# Fitting an antibody to a HicB-like antitoxin

A phenylalanine on a beta strand offers its ring to a binder, beside a short loop and a hydrophobic stretch of helix. This site belongs to a bacterial protein containing a HicB-like antitoxin domain. The structures and outcomes described here are a model's predictions, plausible but not verified by experiment.

The target sequence is: MKTINVEIWKSEKFYIAKCLEYSNCFTQGKTIEETIRNIKEVIYLILNIKKPKLNIILKDSLVEAL

The starting antibody Fv is: VH: QVQLVQSGAEVKKPGASVKVSCKASGYTFTNYIDHWVRQAPGQGLEWMGYIPMYIDLTEYNQKFKDRVTMTRDTSTSTVYMELSSLRSEDTAVYYCARSDLLKGGLLYWGQGTLVTVSS VL: DVVMTQSPLSLPVTLGQPASISCRSSQSLQFSNGLNFLHWFQQRPGQSPRRLIYKASNRDSGVPDRFSGSGSGTDFTLKISRVEAEDVGVYYCSQDLQLPYTFGGGTKVEIK

Structure prediction before any mutation:
């Protein structure tokens, strides 16, 4: 199974995660850890992949987030 | 079932802006995505962008990103699309549509809003 | 952008005869798990589009079984086994794997 690339950045109150390989694969969370757990659940529900191998890409906007 | 009801037809002059609304009724899911798709007279379908109701992740077709703004009002289950600096080639029917998160594609469609741009 | 190319543009068909519509994408629409993120829509005259087929081959609820979809990767087909008068309209393929979402140019089905 190919590695799925996930971008994570901070919006005002939440971290947002988006899969690069599928436009409808995204979620949010209060922490980076929660957000990663949430995107794994989304990948399972919409792509039927239980143990996805992820490459996490942290975006620069995390420094400017409030 | 979800029903999407759009605001009425608009006639605009070149250079103006238009704001079209799309209100969802029926039961709704917490994490859904609304899209805007337009169709010029006698032409095909063109995706303009999407906006999730509860996630700050708006995506625009690059073709429109300098002129389109999508917003939402979660208290009324309404999404809006505003297109600025209108030109005659922006004359089209503008549809809102809602993604099917599980099966993919655009499952629910509004009735469409005709925007006519004429000098 | 993923370019979606449909053929034919116009498809006049005799009632009761089959119709076949082709859709080709400039990039594979097949995800690494084997799913194809290609969908078919019908737009009857004066109406909003309606999804017929999702993920290449799955018929939506309420869609007559005379409609079927097939194909994978970059080549997809929508078939109507016996065209009825209510099937008049424009048919579009679309992909939602990558942004921007893109549609084929449409195939207008008419009764001749």
């Amino acid at each position: 199974m190919k590695t799925i690339n996930v971008e994570i950045w901070k919006s005002e109150k939440f971290y947002i995660a988006k899969c690069l390989e599928y436009s409808n694969c995204f979620t949010q969370g209060k922490t980076i850890e929660e957000t990663i757990r949430n995107i794994k659940e989304v990948i399972y529900l919409i792509l039927n992949i239980k143990k996805p191998k992820l490459n996490i890409i942290l975006k620069d906007s995390l420094v400017e987030a409030l | 079932q979800v029903q999407l009801v759009q605001s009425g037809a608009e006639v605009k002059k070149p250079g103006a802006s238009v704001k079209v609304s799309c209100k969802a009724s029926g039961y709704t899911f917490t994490n859904y995505i609304d899209h805007w798709v337009r169709q010029a007279p006698g032409q095909g379908l063109e995706w303009m962008g999407y906006i999730p109701m509860y996630i700050d992740l708006t995506e625009y077709n690059q073709k429109f990103k300098d002129r389109v703004t999508m917003t939402r009002d979660t208290s009324t289950s309404t999404v809006y699309m505003e297109l600025s600096s209108l030109r005659s080639e922006d004359t089209a029917v503008y549809y809102c549509a809602r993604s099917d998160l599980l099966k993919g594609g655009l499952l629910y469609w509004g009735q469409g809003t005709l925007v006519t741009v004429s000098s | 952008d993923v370019v979606m190319t449909q053929s034919p543009l116009s498809l006049p068909v005799t009632l009761g005869q089959p119709a076949s519509i082709s859709c080709r994408s400039s990039q594979s629409l097949q995800f690494s798990n084997g799913l194809n993120f290609l969908h078919w829509f019908q737009q009857r005259p004066g109406q909003s589009p309606r999804r017929l087929i999702y993920k290449a081959s799955n018929r939506d609820s309420g869609v007559p079984d005379r409609f079927s979809g097939s194909g994978s990767g970059t080549d997809f087909t929508l078939k109507i086994s016996r065209v009825e008068a209510e099937d008049v309209g424009v048919y579009y393929c679309s992909q939602d794997l990558q942004l921007p979402y893109t549609f084929g140019g449409g195939t207008k089905v008419e009764i001749k």

HC and LC mark the antibody's heavy and light chains, numbered sequentially along each. At the outset, HC surrounds target Phe26, while LC meets the target's loop from Glu21 to Asn24. Each mutant is compared with the parent sequence, meaning the best design so far.

## The helix and the interface margins

Q: HC Leu101 only grazes target Ile46, and HC Lys103 has no lasting contact. Would phenylalanine in place of Leu101, with histidine in place of Lys103, likely weaken the antibody's hold?

A: Unlikely; the hold would probably tighten, and this mutant becomes the parent sequence. Phe101 lies against target Leu45 and Ile46, His103 stays clear, and LC Phe31 also reaches target Ile4 and Tyr22. The larger ring plausibly covers more of the hydrophobic helix, although neither mutation is tested alone.

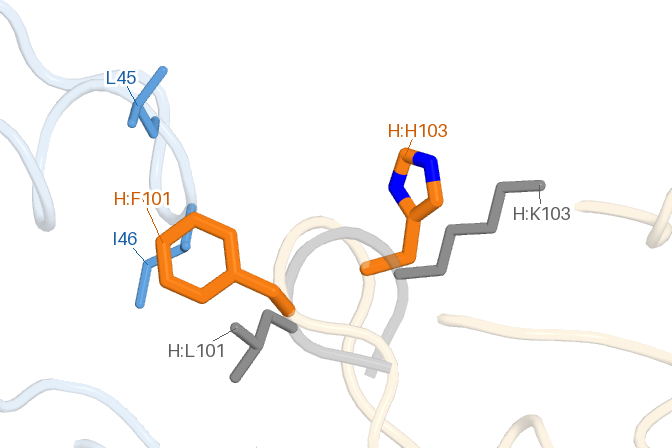
HC Phe101 and His103 are shown with target Leu45 and Ile46, old side chains in gray, new ones in orange and target residues in blue. These views use one predicted model apiece and draw its polar contacts as dashes; the description keeps to bonds found in a majority of the models.

Q: HC Phe101 now rests on that helix, and LC Leu99 on target Ser23. Does predicted affinity rise or fall with alanine in place of Phe101 and histidine in place of Leu99?

A: It falls sharply, and the model cannot place the antibody reliably. Alanine removes the ring and histidine adds a polar one; either could be responsible.

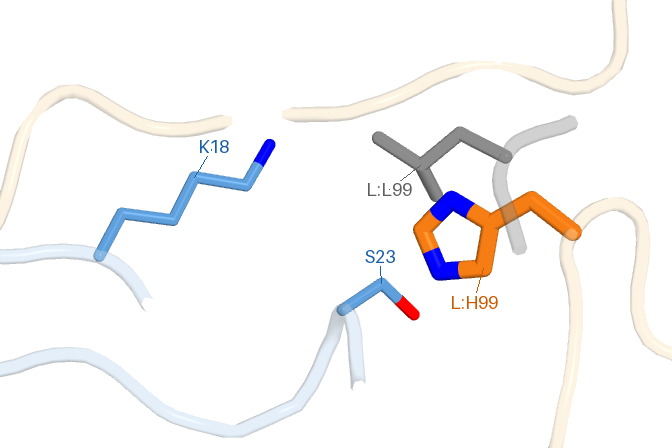
Histidine in place of LC Leu99, with target Lys18 and Ser23.

Q: HC Glu59 forms a salt bridge with target Lys18, and LC Phe37 contacts target Tyr22 and Leu47. Where does arginine in place of both stand in predicted binding?

A: Far behind the parent sequence, with no dependable binding mode. One arginine presumably faces a like charge, while the other brings charge to a hydrophobic patch.

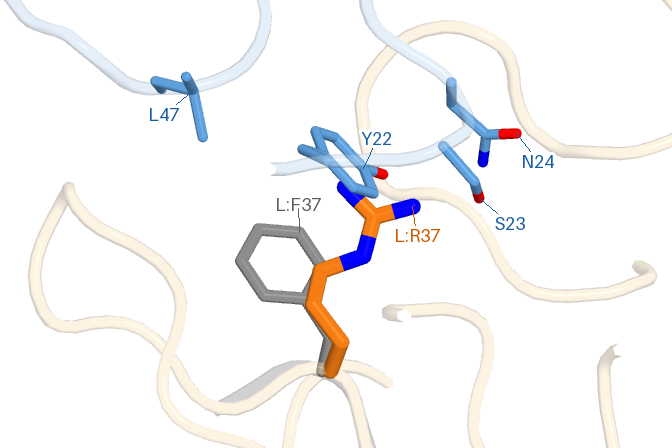
Arginine in place of LC Phe37, overlaid on the parent's pose, with target Tyr22, Ser23, Asn24 and Leu47.

Q: HC Leu102 brushes target Leu45 and Ile46. Would isoleucine in its place likely compromise the hold?

A: Unlikely; it probably stays about the same, and the parent sequence is kept. Isoleucine makes equally slight contact, suggesting that either shape fits. Elsewhere, HC Phe101 gains target Val42 and LC Leu35 gains target Leu47, while HC Ile33 loses target Asn24 and LC Phe31 loses target Tyr22.

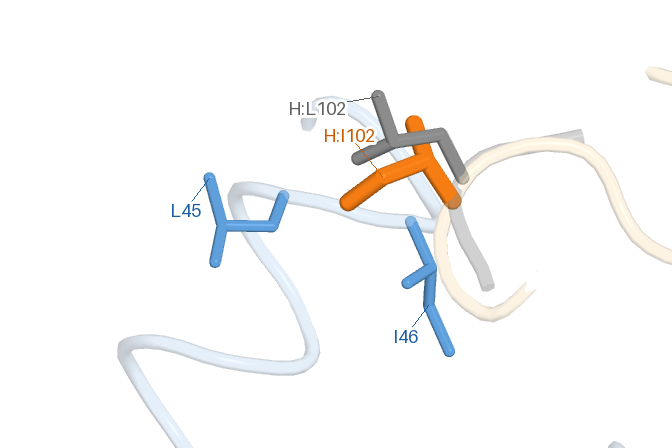
Isoleucine in place of HC Leu102, with target Leu45 and Ile46.

## Around the target's central loop

Q: HC Gly104 lightly touches target Tyr22 and Asn24. Is aspartate in its place expected to gain or lose affinity?

A: It is expected to lose a great deal, and the complex becomes uncertain. Glycine may leave room that a charged side chain would crowd, or permit a loop shape that other residues resist.

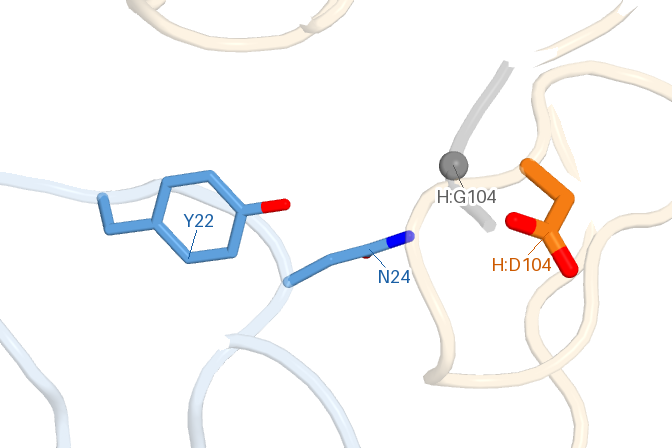
Aspartate in place of HC Gly104, with target Tyr22 and Asn24.

Q: LC Leu97 leans on target Tyr22 and shares a backbone hydrogen bond with target Ser23. How does methionine in its place compare in predicted binding?

A: About level, so Leu97 stays. Methionine loses the Tyr22 contact but keeps the bond, and surrounding contacts shift as they did with HC Ile102. The backbone may matter more here than the side chain.

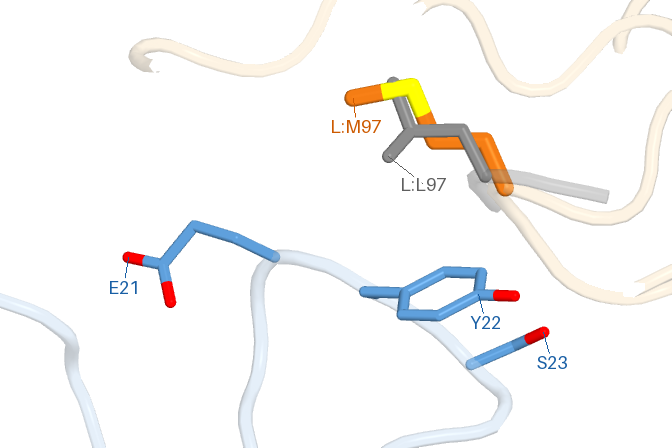
Methionine in place of LC Leu97, with target Glu21, Tyr22 and Ser23.

Q: LC Ser32 touches target Lys2, and LC Leu99 touches target Ser23. Would alanine in place of Ser32, with arginine in place of Leu99, likely loosen the hold?

A: Yes, probably severely, leaving no trustworthy arrangement. Arginine may be unwelcome near target Lys18, but the lost serine hydroxyl could also matter.

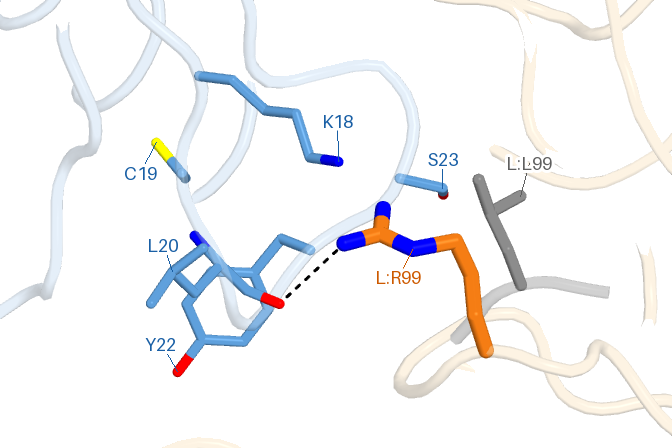
Arginine in place of LC Leu99, with target Lys18, Cys19, Leu20, Tyr22 and Ser23.

Q: HC Gly104 skirts the target's loop, where LC Asp96 hydrogen bonds to Asn24 and, through backbone, to Ser23. What happens to modelled affinity with glutamate in place of Gly104 and methionine in place of Asp96?

A: It drops steeply, and no clear binding mode emerges. Glutamate may cause the same trouble as aspartate did at HC 104, and methionine is a poor substitute for a hydrogen-bonding carboxylate.

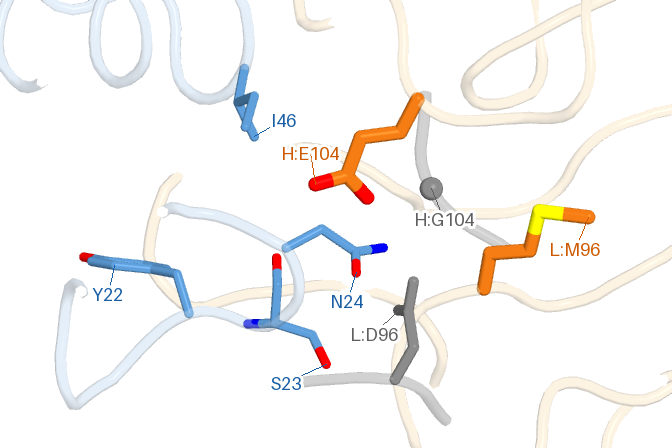
HC Glu104 and LC Met96, with target Tyr22, Ser23, Asn24 and Ile46.

Q: LC Phe37 sits against target Tyr22 and Leu47. Where does methionine in its place stand in predicted binding?

A: Ahead, and this mutant becomes the parent sequence. Met37 keeps only Tyr22, while LC Leu35 takes up target Leu47; HC Phe101 reaches target Val42, and HC Ile33 leaves target Asn24. Those surrounding shifts also occur in the neutral mutants, so they do not explain the gain. A flexible, nonpolar side chain may simply fit better.

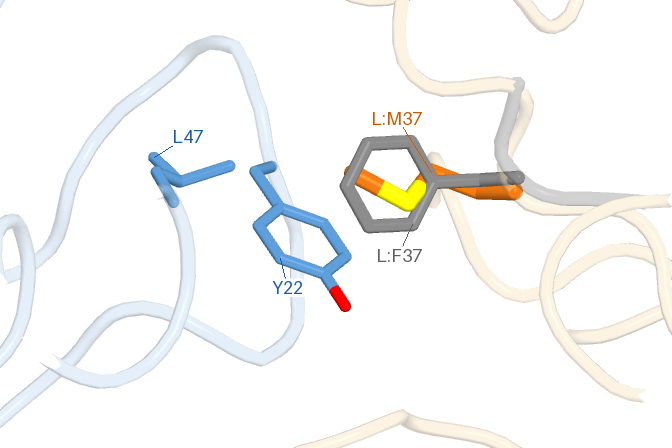
Methionine in place of LC Phe37, with target Tyr22 and Leu47.

## The strands and the adjoining loop

Q: HC Asp56 hydrogen bonds to target Ser11, and LC Met37 meets target Tyr22. Would asparagine in place of Asp56, with arginine in place of Met37, likely compromise the hold?

A: Yes, the predicted loss is large, and the placement is unreliable. Asparagine can still hydrogen bond, so arginine in a nonpolar spot is the likelier cause, though this is not isolated.

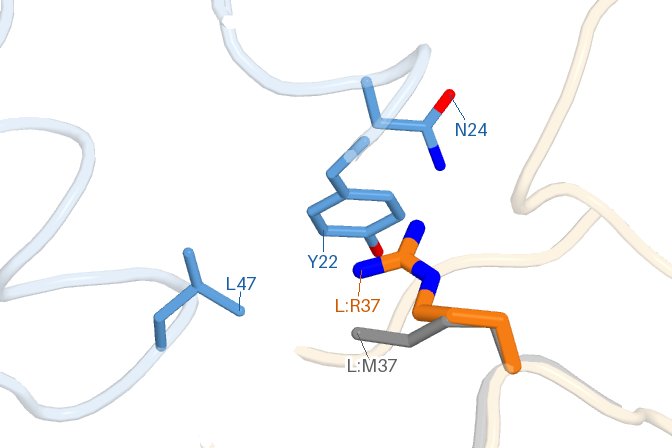
Arginine in place of LC Met37, overlaid on the parent's pose, with target Tyr22, Asn24 and Leu47.

Q: HC Ile55 lies along target Phe26, Thr27 and Gln28. Does proline in its place gain or lose predicted affinity?

A: It loses heavily. Proline makes no lasting contact, and backbone bonds from HC Tyr54 to target Gln28 and LC Asp96 to target Ser23 vanish, as does HC Phe101's contact with target Leu45. New contacts, including a bond from HC Asn31 to the backbone of target Phe26, do not compensate. Proline probably reshapes the antibody's loop.

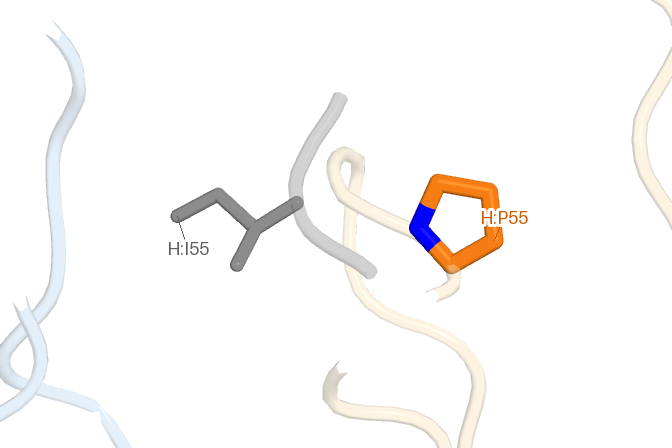
Proline in place of HC Ile55, with the parent overlaid on the new pose and no target residue near enough to draw.

Q: LC Asp96 bonds to target Ser23 and Asn24. How does lysine in its place fare in predicted binding?

A: It falls far behind, without a credible placement. Lysine is longer, oppositely charged and unable to accept a side-chain hydrogen bond, so it probably disrupts the pairing with Asn24.

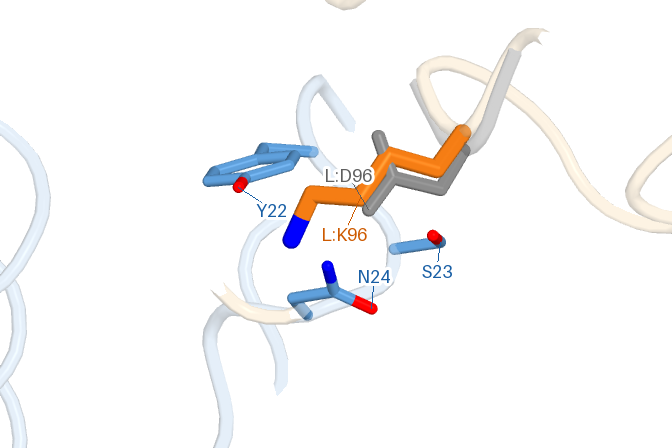
Lysine in place of LC Asp96, overlaid on the parent's pose, with target Tyr22, Ser23 and Asn24.

Q: HC Ile33 contacts target Phe26, and LC Tyr101 hydrogen bonds to target Asn24. Would phenylalanine in place of Ile33, with leucine in place of Tyr101, likely weaken the hold?

A: Unlikely; it would probably strengthen, and both mutations enter the parent sequence. Phe33 spans target Asn24 and Phe26, while LC Leu101 gives up the bond and merely skims target Ser23. The new ring may fill space freed by the smaller leucine, but their contributions cannot be separated.

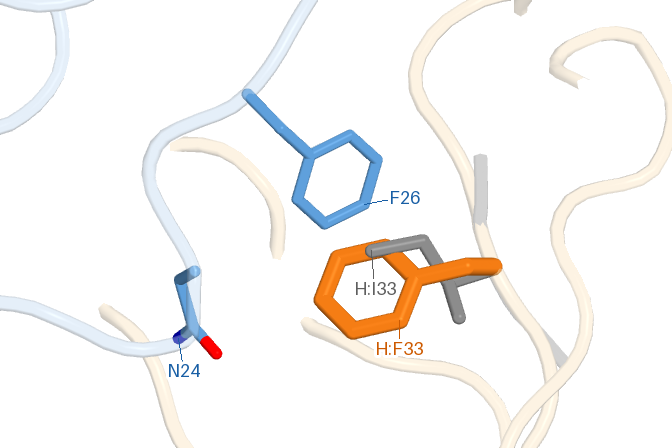
Phenylalanine in place of HC Ile33, with target Asn24 and Phe26.

Q: HC Asp56 touches and bonds to target Ser11, and LC Leu99 rests on target Ser23. Is affinity expected to rise or fall with phenylalanine in place of Asp56 and arginine in place of Leu99?

A: A steep fall is expected, with the binding mode unresolved. Phenylalanine cannot keep the side-chain bond, and arginine may again be repelled by target Lys18.

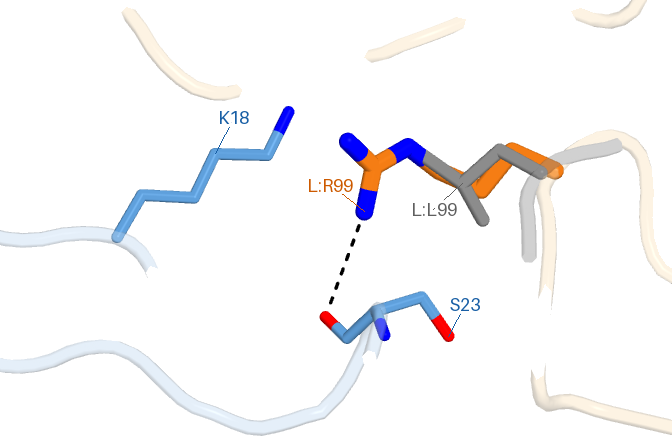
Arginine in place of LC Leu99, with target Lys18 and Ser23.

## The face around target Phe26

Q: HC Leu57 nestles against target Trp9 and Phe26, and LC Lys55 bonds to the backbone of target Ile46. Where does proline in place of both stand in modelled binding?

A: Far behind, and the model cannot settle on a complex. Proline cannot donate lysine's bond, and either mutation could distort its loop.

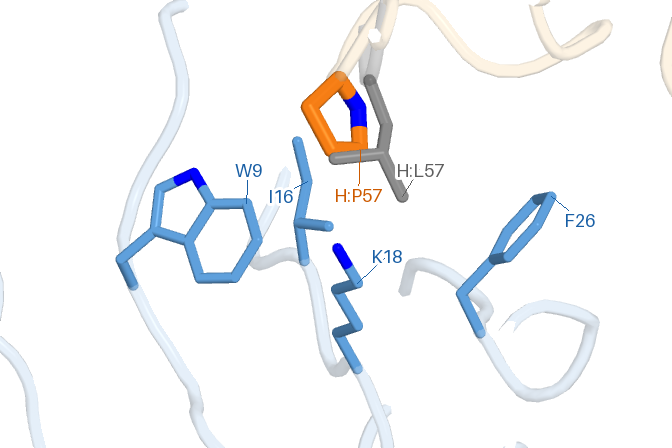
Proline in place of HC Leu57, overlaid on the parent's pose, with target Trp9, Ile16, Lys18 and Phe26.

Q: HC Pro52 meets target Phe26, and HC Gly104 grazes target Tyr22 and Asn24. Would leucine in place of Pro52, with aspartate in place of Gly104, likely compromise the hold?

A: Yes, probably badly, with no reliable placement. The aspartate alone had a similar effect earlier, so this says little about leucine.

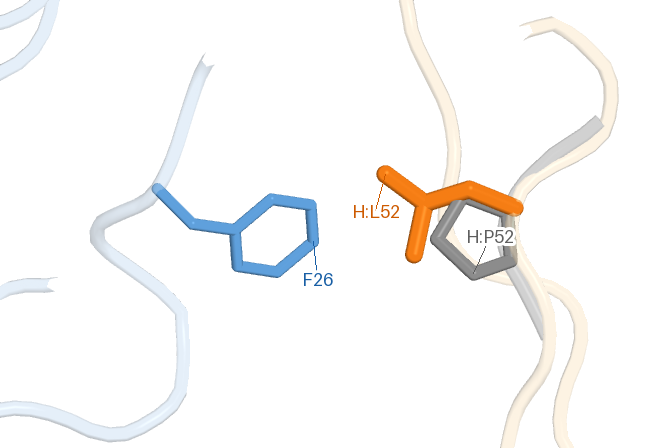
Leucine in place of HC Pro52, overlaid on the parent's pose, with target Phe26.

Q: HC Tyr50 presses on target Phe26, and HC Glu59 pairs with target Lys18. Does predicted affinity gain or lose from valine in place of Tyr50 and aspartate in place of Glu59?

A: It loses. Both shorter side chains lack steady contact, apparently falling short of their partners, and HC Pro52 also leaves Phe26. Target Asn24 trades HC Phe33 and LC Asp96 for backbone bonds with HC Asp100 and Phe101.

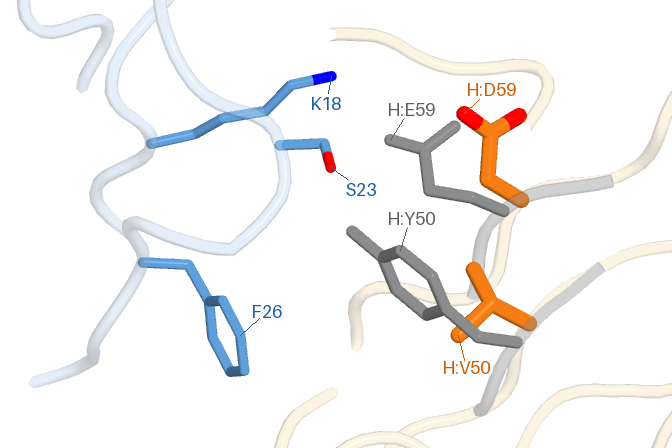
HC Val50 and Asp59, with target Lys18, Ser23 and Phe26.

Q: HC Leu57 bridges target Trp9 and Phe26. Where does proline in its place, on its own, stand in predicted binding?

A: Far behind the parent sequence. Proline keeps Trp9, but both it and HC Tyr50 lose Phe26, and HC Tyr54 loses its bond to target Gln28. Target Asn24 again swaps LC Asp96 for HC backbone bonds. Reduced reach and a constrained backbone are the likely causes.

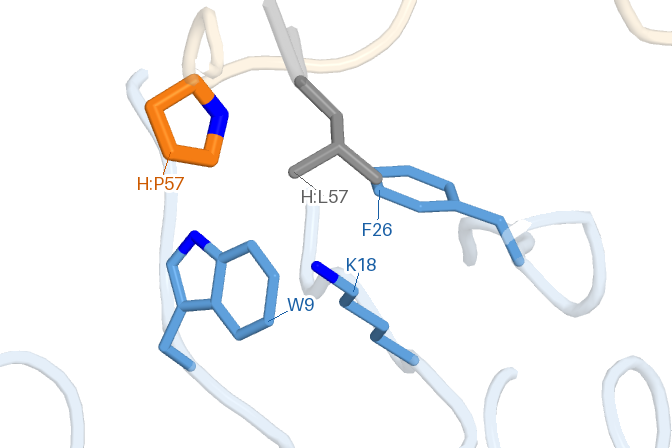
Proline in place of HC Leu57, with target Trp9, Lys18 and Phe26.

## What this target wants

The best design carries HC Phe33, Phe101 and His103 with LC Met37 and Leu101. It is predicted to bind far better than the start, through a confidently modelled interface.

Its sequence is: VH: QVQLVQSGAEVKKPGASVKVSCKASGYTFTNYFDHWVRQAPGQGLEWMGYIPMYIDLTEYNQKFKDRVTMTRDTSTSTVYMELSSLRSEDTAVYYCARSDFLHGGLLYWGQGTLVTVSS VL: DVVMTQSPLSLPVTLGQPASISCRSSQSLQFSNGLNMLHWFQQRPGQSPRRLIYKASNRDSGVPDRFSGSGSGTDFTLKISRVEAEDVGVYYCSQDLQLPLTFGGGTKVEIK

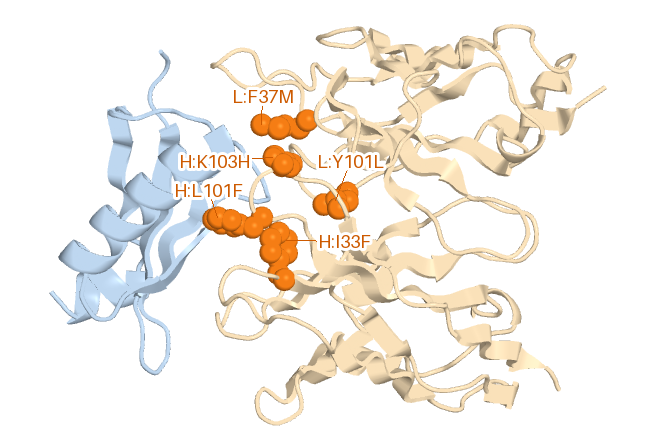
The whole final complex, with the target pale blue, the antibody pale orange and side chains that differ from the start as orange spheres.

The predictions favor surrounding target Phe26 with aromatic and aliphatic side chains: HC Phe33, Tyr50, Pro52, Ile55 and Leu57. Along the target's Val42, Leu45 and Ile46, they favor a large hydrophobic residue such as HC Phe101, with leucine or isoleucine at HC 102. Against target Tyr22, they prefer methionine to phenylalanine at LC 37.

The favored polar anchors are LC Asp96 at target Asn24, LC 97's backbone at target Ser23, HC Asp56 at target Ser11, and HC Glu59, long enough to reach target Lys18. The last two are only ever changed alongside other mutations.

The predictions argue for keeping glycine at HC 104, and for avoiding acids there, proline at HC 55 or 57, and lysine at LC 96. Arginine at LC 37, LC 99 or HC 59 also looks unfavorable, though that evidence comes only from double mutants.